The target is a bacterial DUF2442 domain-containing protein: MFYKIKNVNLLSEYNLLIEFQNNVKKIYDVKPLIEKYSSFKDLINIKGLFKQVKIDKGGYGISWNDNIDLSCNTLWNEGRLI

The starting design is an 86-residue minibinder: NIYFSKNFSEEERIFLKDLIDVLEIAIESKRKGQPGQLFLDLLKFLKKNGLIELNEEYKDPSEVKEELIKKLGLSEEDIEKIKKLQ

Backbone model:
């Protein structure tokens, strides 16, 4: 099952508000990935990059650039219900 | 409207359409460089569910699509019908 994304909003401290196409909303905290993976560290190290997040074609994920993305199901499985 | 004639439920047909869409996106994206997390997560899912064989952490998206189609017993006509389910 693909929990496709409808909308993404920036929150403070590298949190994202994710709205899925089934109208469920979750908060996803990117900080653990930034701390763990070198590619994600660019979200802190490149000024303005975090704000450039976009929804991938079909809502199957979100991307900041060609090297930094998250799948819709990762956001669904690891996001926190609100 | 062309309905898929195999023994798939409506939910399975929707899921299959999503799989084909994601694989085609991955094929297009590979021509531009590195695979995205979407495709890597899909590989793990397909392996876990016995839909592909995966001996390394990566397999080419075109190979994955062909293997999936073969494993599900889908013809080229079946794929075209699935793509037309909009």
């Amino acid at each position: 099952m693909f929990y496709k994304i409808k909308n993404v909003n920036l929150l403070s401290e590298y949190n994202l508000l994710i709205e899925f196409q089934n109208n469920v909303k979750k908060i996803y905290d990117v900080k653990p990935l930034i701390e763990k993976y070198s590619s994600f560290k660019d979200l802190i190290n490149i000024k303005g990059l975090f704000k450039q997040v976009k929804i991938d074609k079909g809502g199957y994920g979100i991307s900041w650039n060609d090297n930094i993305d998250l799948s819709c199901n990762t956001l669904w499985n690891e996001g926190r219900l609100i | 409207n062309i309905y898929f004639s195999k023994n798939f439920s409506e939910e399975e047909r929707i899921f299959l359409k999503d799989l084909i869409d994601v694989l085609e996106i991955a094929i297009e994206s590979k021509r531009k460089g590195q695979p995205g997390q979407l495709f890597l997560d899909l590989l793990k899912f397909l392996k876990k569910n016995g839909l592909i064989e995966l001996n390394e952490e990566y397999k080419d998206p075109s190979e994955v699509k062909e293997e999936l189609i073969k494993k599900l017993g889908l013809s080229e006509e079946d794929i075209e019908k699935i793509k037309k389910l909009q």

The target's site is built largely from loops, which supply Met1, Phe2, Lys4, Lys57, Tyr60, Asp66 and Asn67. Asp69 and Ser71 are strand residues, and Cys72 and Thr74 are helical. The binder faces this surface with its first two helices.

All structures and outcomes here are computed, not measured, so real binding may differ. Each step mutates the binder, starting from the running best, the most favorable design up to that point.

Problem: In the binder's first helix, Asp18 forms a salt bridge with target Lys4 and a hydrogen bond with target Tyr60. Both it and Val22 rest against target Phe2 and Tyr60. How does Asp18Val + Val22Phe affect predicted recognition?

Solution: Predicted recognition suffers greatly, and no reliable bound arrangement emerges. Valine cannot make aspartate's polar bonds, and phenylalanine may crowd the target's rings, but this step cannot separate the two effects.

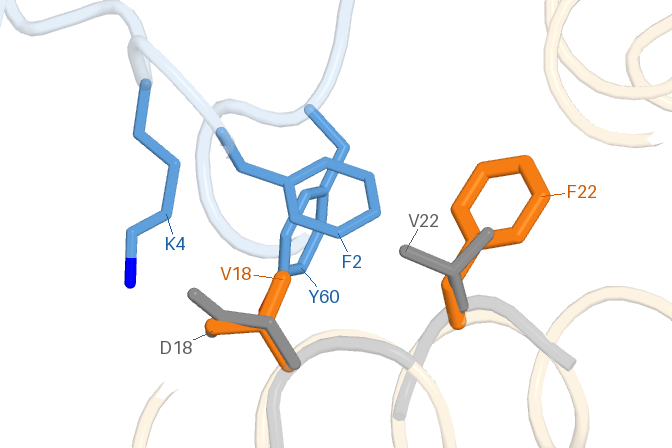
Asp18Val + Val22Phe is overlaid on the earlier pose, with old side chains gray, new ones orange, and target Phe2, Lys4 and Tyr60 blue. Dashes in these pictures mark polar contacts in a single prediction; the text goes by what most predictions agree on, which may be fewer bonds.

Problem: Further along that helix, Ile25 lies against target Lys57 and Tyr60. Is Ile25Trp predicted to be a stronger binder than the running best, or a weaker one?

Solution: A weaker one, in the prediction. The variant cannot be placed with confidence, perhaps because tryptophan's double ring is too large for the space.

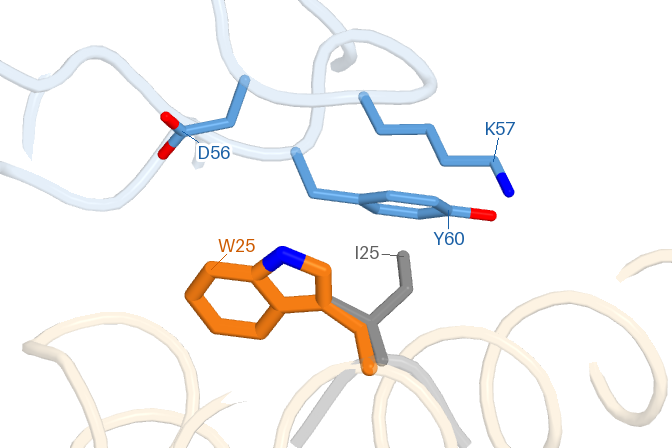
Ile25Trp is shown with target Asp56, Lys57 and Tyr60.

Problem: Asp21, in the first helix, leans on target Tyr60, while the loop residue Gln34 grazes target Asn67. Claim: Asp21Glu + Gln34Lys is predicted to bind better than the running best. Agree or disagree?

Solution: Agree, it is predicted to bind better, and both mutations carry forward. Glu21 adds a hydrogen bond to target Tyr60, while Lys34 only brushes target Asp66 and Asn67. Glutamate's longer reach is a plausible explanation, though neither mutation is tested alone.

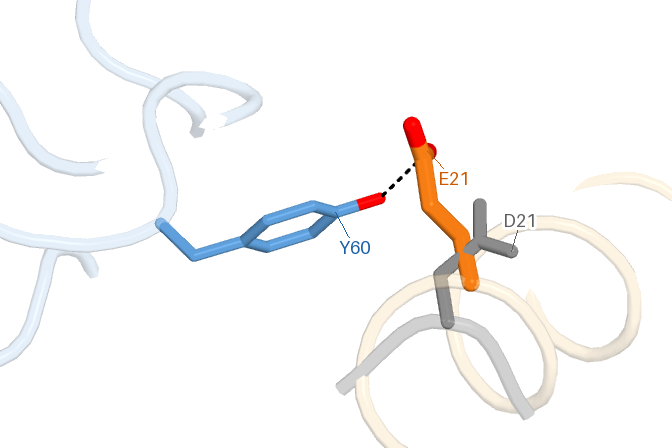
Asp21Glu appears beside target Tyr60.

Problem: Lys32, in a binder loop, has no lasting target contact. Leu38, in the second helix, touches target Phe2, Tyr60 and Ser71. What does Lys32Ser + Leu38Thr do to modelled recognition?

Solution: Modelled recognition improves, and this becomes the running best. Thr38 stays against both aromatic rings and hydrogen-bonds to the backbone of target Tyr60. Ser32 skims target Asp66, and binder Gln37 now meets target Ser71. Threonine's mix of methyl and hydroxyl may suit this partly polar spot, but the gain belongs to the pair.

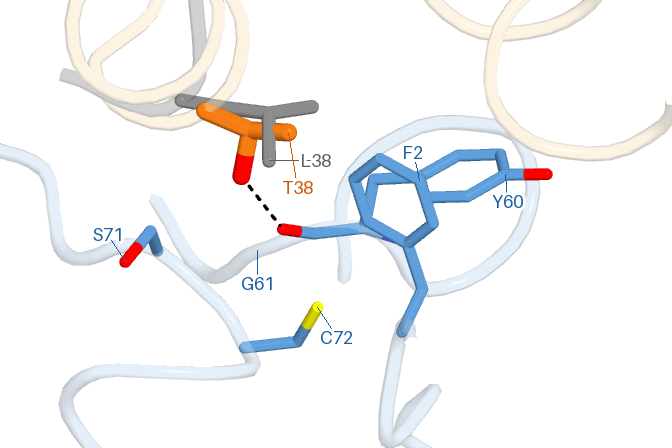
Leu38Thr is shown among target Phe2, Tyr60, Gly61, Ser71 and Cys72.

Problem: Leu42, in the second helix, only just reaches target Phe2. Should we expect Leu42Ile to bind more strongly or more weakly?

Solution: Neither; predicted binding is about equivalent, and leucine stays. Ile42 sits more firmly on target Phe2, but binder Asp18 loses its hydrogen bond to target Tyr60, so the changes may cancel.

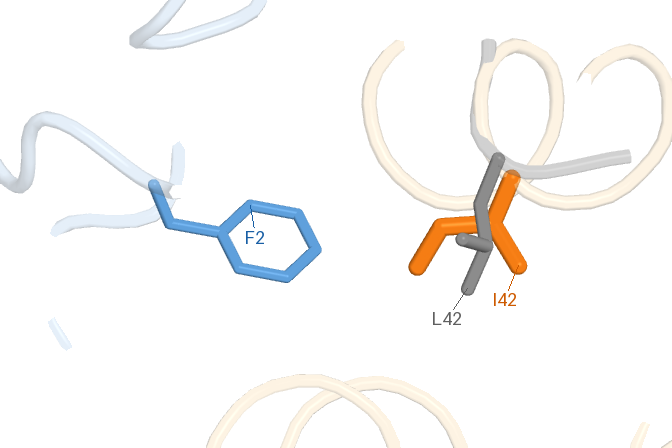
Leu42Ile appears next to target Phe2.

Problem: In the first helix, Leu19 grazes target Phe2, and Ile25 contacts target Lys57 and Tyr60. Claim: Leu19Ile + Ile25Glu improves predicted binding. Do you agree?

Solution: Disagree; the prediction is about equal, and the pair is set aside. Ile19 settles against target Phe2, while Glu25 keeps target Lys57 but loses Tyr60. Binder Arg31 gains a salt bridge to target Asp69, and binder Ser32 gains hydrogen bonding to target Asp66. Extra contacts need not add up to a better design.

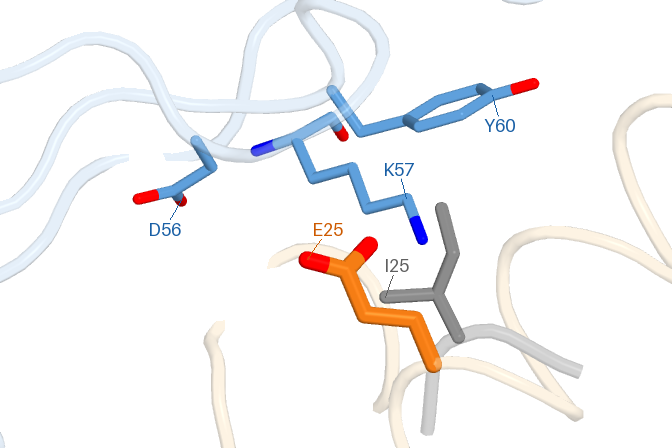
Ile25Glu is shown with target Asp56, Lys57 and Tyr60.

Problem: Binder Asp18 bonds with target Lys4 and Tyr60 and rests on Phe2, while Lys34 lightly touches target Asp66 and Asn67. How does Asp18Ser + Lys34Leu affect computed recognition?

Solution: Computed recognition suffers severely, leaving no dependable complex. Serine is short and uncharged, so losing the salt bridge is a likely cause, although Lys34Leu may contribute.

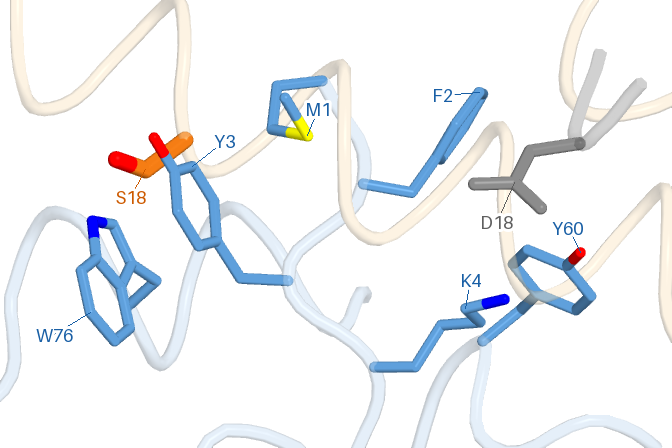
Asp18Ser is overlaid on the earlier pose near target Phe2, Lys4 and Tyr60.

Problem: Neither Glu12, in the first helix, nor Tyr58, in a binder loop, keeps contact with the target. Is Glu12Asp + Tyr58Leu a stronger or a weaker predicted binder?

Solution: It is predicted to be weaker. The new residues make no regular target contact either, yet binder Gln37 slips off target Ser71, and binder Thr38 off target Phe2. An indirect effect on the binder's shape is possible, but the contacts do not reveal the cause.

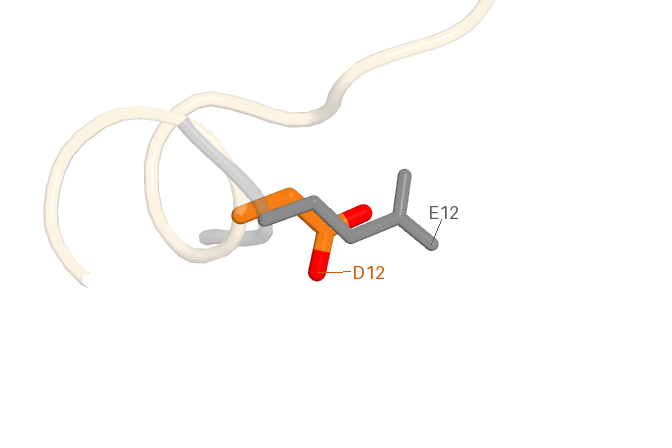
Glu12Asp is shown with no target residue near enough to draw.

Problem: Phe15, in the first helix, lies on target Met1 and Phe2. Claim: Phe15Ile is a better binder in the prediction. Agree or disagree?

Solution: Disagree; it comes out about equal, and phenylalanine is kept. Ile15 loses those contacts, while binder Leu19 closes against target Phe2, which may compensate.

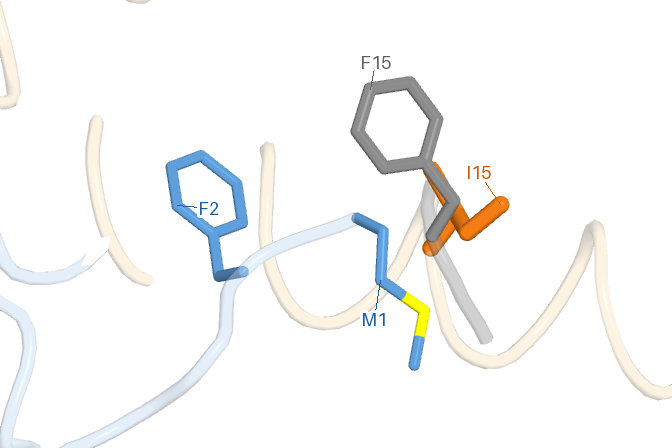
Phe15Ile appears with target Met1 and Phe2.

Problem: Gln37, in the second helix, makes a backbone hydrogen bond to target Asp69 and rests against target Ser71. What happens to predicted recognition with Gln37Phe?

Solution: Predicted recognition falls sharply, and the binder's placement becomes uncertain. A rigid, nonpolar ring probably fits this polar stretch of strand less well than flexible glutamine does.

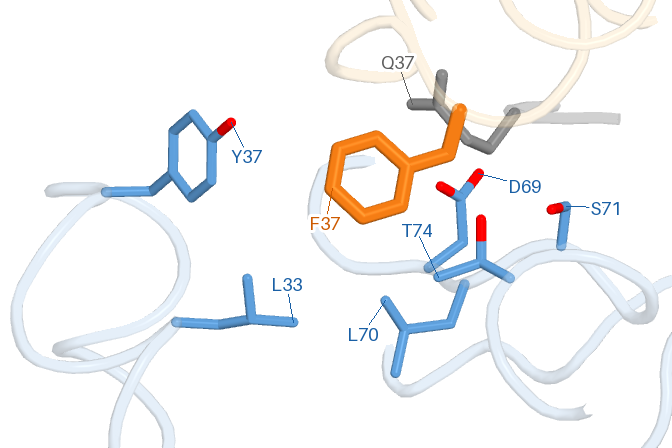
Gln37Phe is shown near target Asp69, Leu70, Ser71 and Thr74.

Problem: Binder Glu21 both touches target Tyr60 and hydrogen-bonds to it. Which better describes Glu21Trp as modelled, stronger or weaker?

Solution: Modelled binding is weaker. Trp21 still lies against the tyrosine, but the hydrogen bond is gone, suggesting that a polar partner matters more here than added surface.

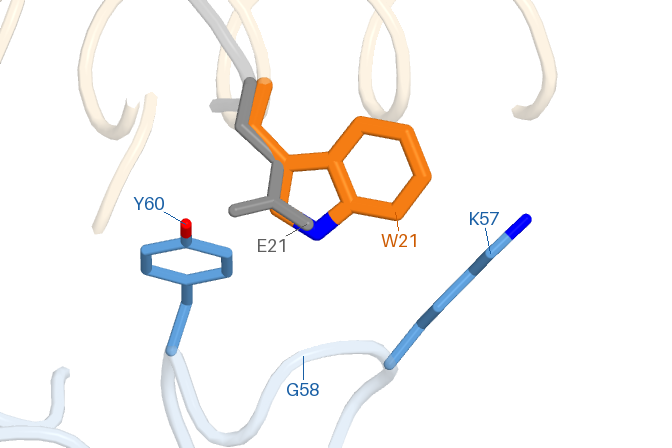
Glu21Trp appears with target Lys57, Gly58 and Tyr60.

Problem: Binder Asp18 engages target Phe2, Lys4 and Tyr60. Claim: Asp18Val alone is predicted to bind better than the running best. Agree or disagree?

Solution: Disagree; predicted binding is far worse, with no trustworthy arrangement to inspect. The mutation is therefore damaging even without Val22Phe, probably because valine offers neither a charge for the lysine nor an acceptor for the tyrosine's hydroxyl.

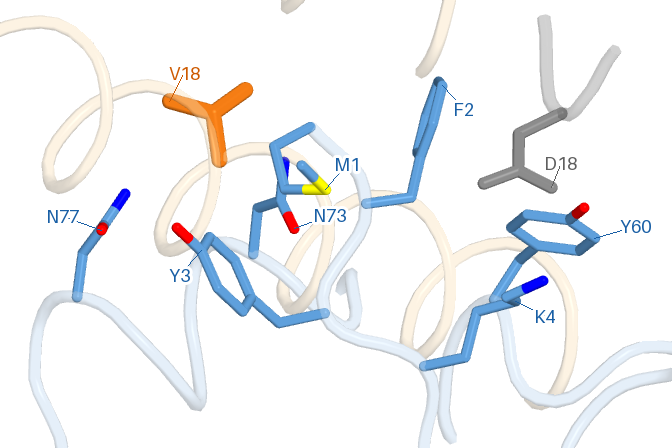
Asp18Val is overlaid on the earlier pose beside target Phe2, Lys4 and Tyr60.

Problem: Binder Leu19 makes only glancing contact with target Phe2. How does Leu19Arg change expected recognition?

Solution: Expected recognition suffers heavily, and no convincing complex results. A long, charged side chain is probably a poor match for this nonpolar spot, however lightly leucine touches the target.

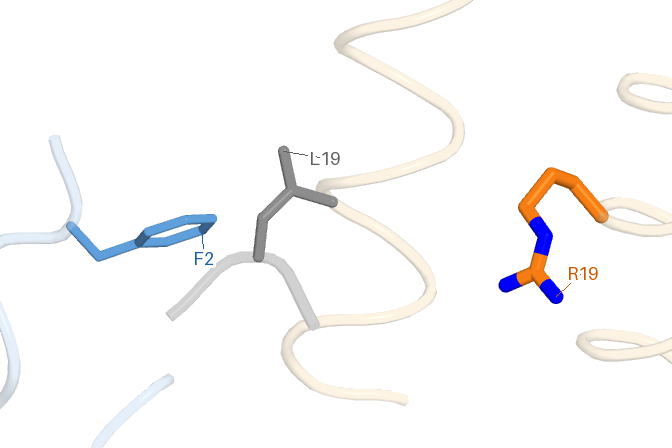
Leu19Arg is overlaid on the earlier pose next to target Phe2.

Problem: Binder Gln37 engages target Asp69 and Ser71, while Thr38 touches target Phe2 and Tyr60 and bonds to the latter's backbone. Is Gln37Gly + Thr38Leu computed to bind more strongly or more weakly?

Solution: Computed binding is weaker. Gly37 merely skims target Asp69, Leu70 and Ser71. Leu38 touches target Tyr60 and makes a backbone hydrogen bond to Asp69, but loses the Phe2 contact and the bond to Tyr60. Binder Leu19 gains packing with target Phe2, and binder Arg31 touches target Asp69 and forms a salt bridge with target Asp56. These gains apparently fall short, and either mutation could be responsible.

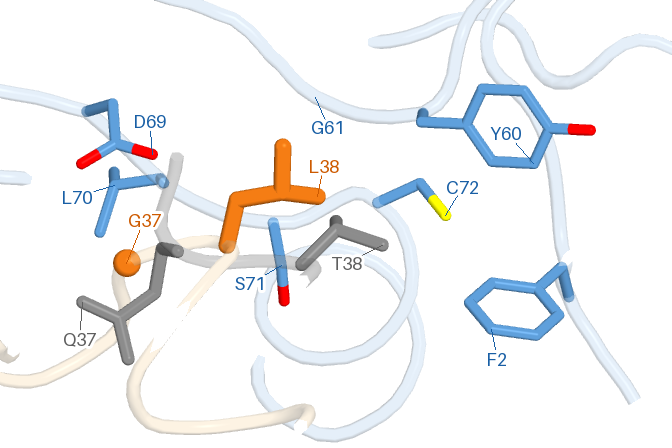
Gln37Gly + Thr38Leu is shown with target Phe2, Tyr60, Asp69, Leu70 and Ser71.

Problem: Glu28, in the first helix, forms a salt bridge with target Lys57, and Gln37 meets target Asp69 and Ser71. Claim: Glu28Ile + Gln37Val improves modelled binding. Do you agree?

Solution: Disagree; modelled binding is much worse, and the binder has no well-defined position on the target. Isoleucine cannot form the salt bridge, and branched valine may disturb the second helix beside the target's strand. Their shares of the loss are unknown.

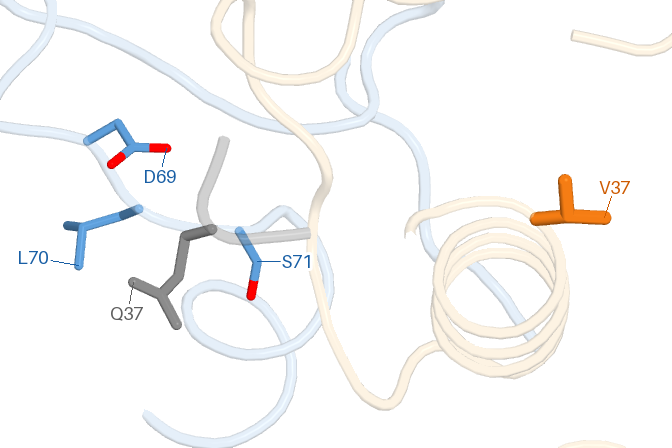
Gln37Val is overlaid on the earlier pose by target Asp69, Leu70 and Ser71.

Problem: Binder Leu19 still only brushes target Phe2. What does Leu19Ile alone do to predicted recognition?

Solution: Predicted recognition improves, and the mutation joins the running best. Ile19 rests against target Phe2, likely because its different branching brings nonpolar surface closer to the ring. This suggests that Ile25Glu offsets the benefit when the two are paired.

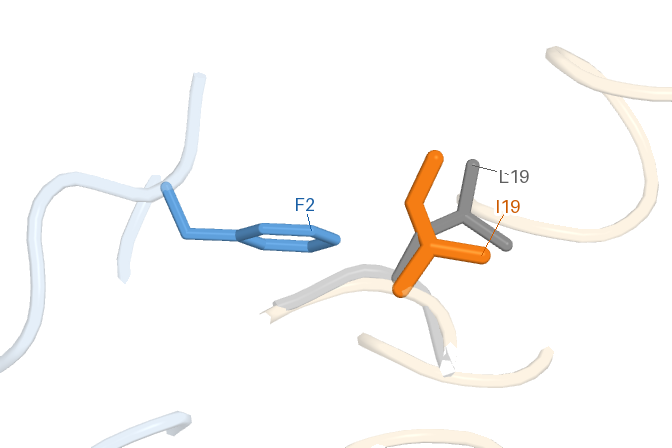
Leu19Ile appears beside target Phe2.

Problem: Binder Ile25 lies against target Lys57 and Tyr60. Is Ile25Ser expected to be a stronger binder or a weaker one?

Solution: It is expected to be weaker. Ser25 keeps no consistent hold on the target, although binder Lys34 gains a salt bridge to target Asp69. Serine is probably too small to cover the lysine's hydrocarbon stem and the tyrosine's ring.

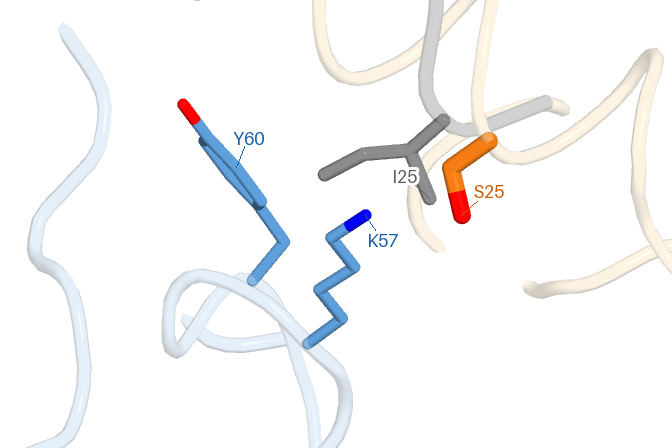
Ile25Ser is shown with target Lys57 and Tyr60.

The best design overall carries Leu19Ile + Asp21Glu + Lys32Ser + Gln34Lys + Leu38Thr. It has a confidently modelled interface and is predicted to bind far better than the start.

Its sequence is: NIYFSKNFSEEERIFLKDIIEVLEIAIESKRSGKPGQTFLDLLKFLKKNGLIELNEEYKDPSEVKEELIKKLGLSEEDIEKIKKLQ

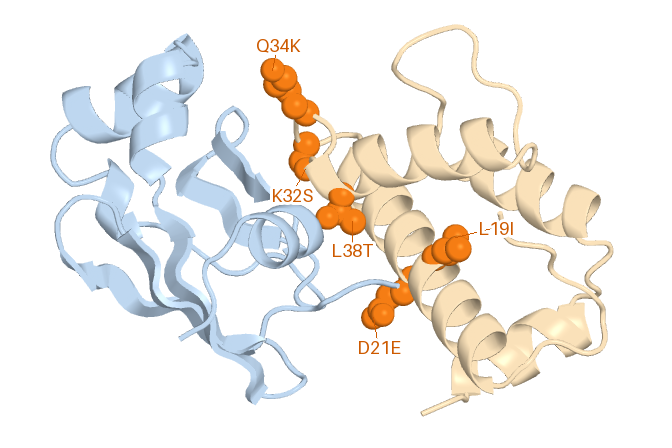
The final complex shows the target in pale blue and the binder in pale orange, with side chains that differ from the start as orange spheres.

The predictions favor a binder that surrounds target Phe2 and Tyr60 with medium-sized side chains and well-placed polar groups. On the binder's first helix, that means nonpolar Ile19, Val22 and Ile25, with acidic Asp18 bonding to target Lys4 and Tyr60, and Glu21 also bonding to Tyr60. Binder Glu28 pairs with target Lys57, though its contribution is not isolated. On the second helix, the predictions favor polar residues: Gln37 beside target Asp69 and Ser71, and Thr38 at the backbone of target Tyr60, accompanied by the untested Asp41 bonding to target Ser71.

Binder positions 15 and 42 tolerate isoleucine. The predictions argue against removing the acid at 18, placing arginine at 19, putting large aromatic rings at 21, 25 or 37, or shrinking 25 to serine. Even mutations away from the interface can carry a predicted cost.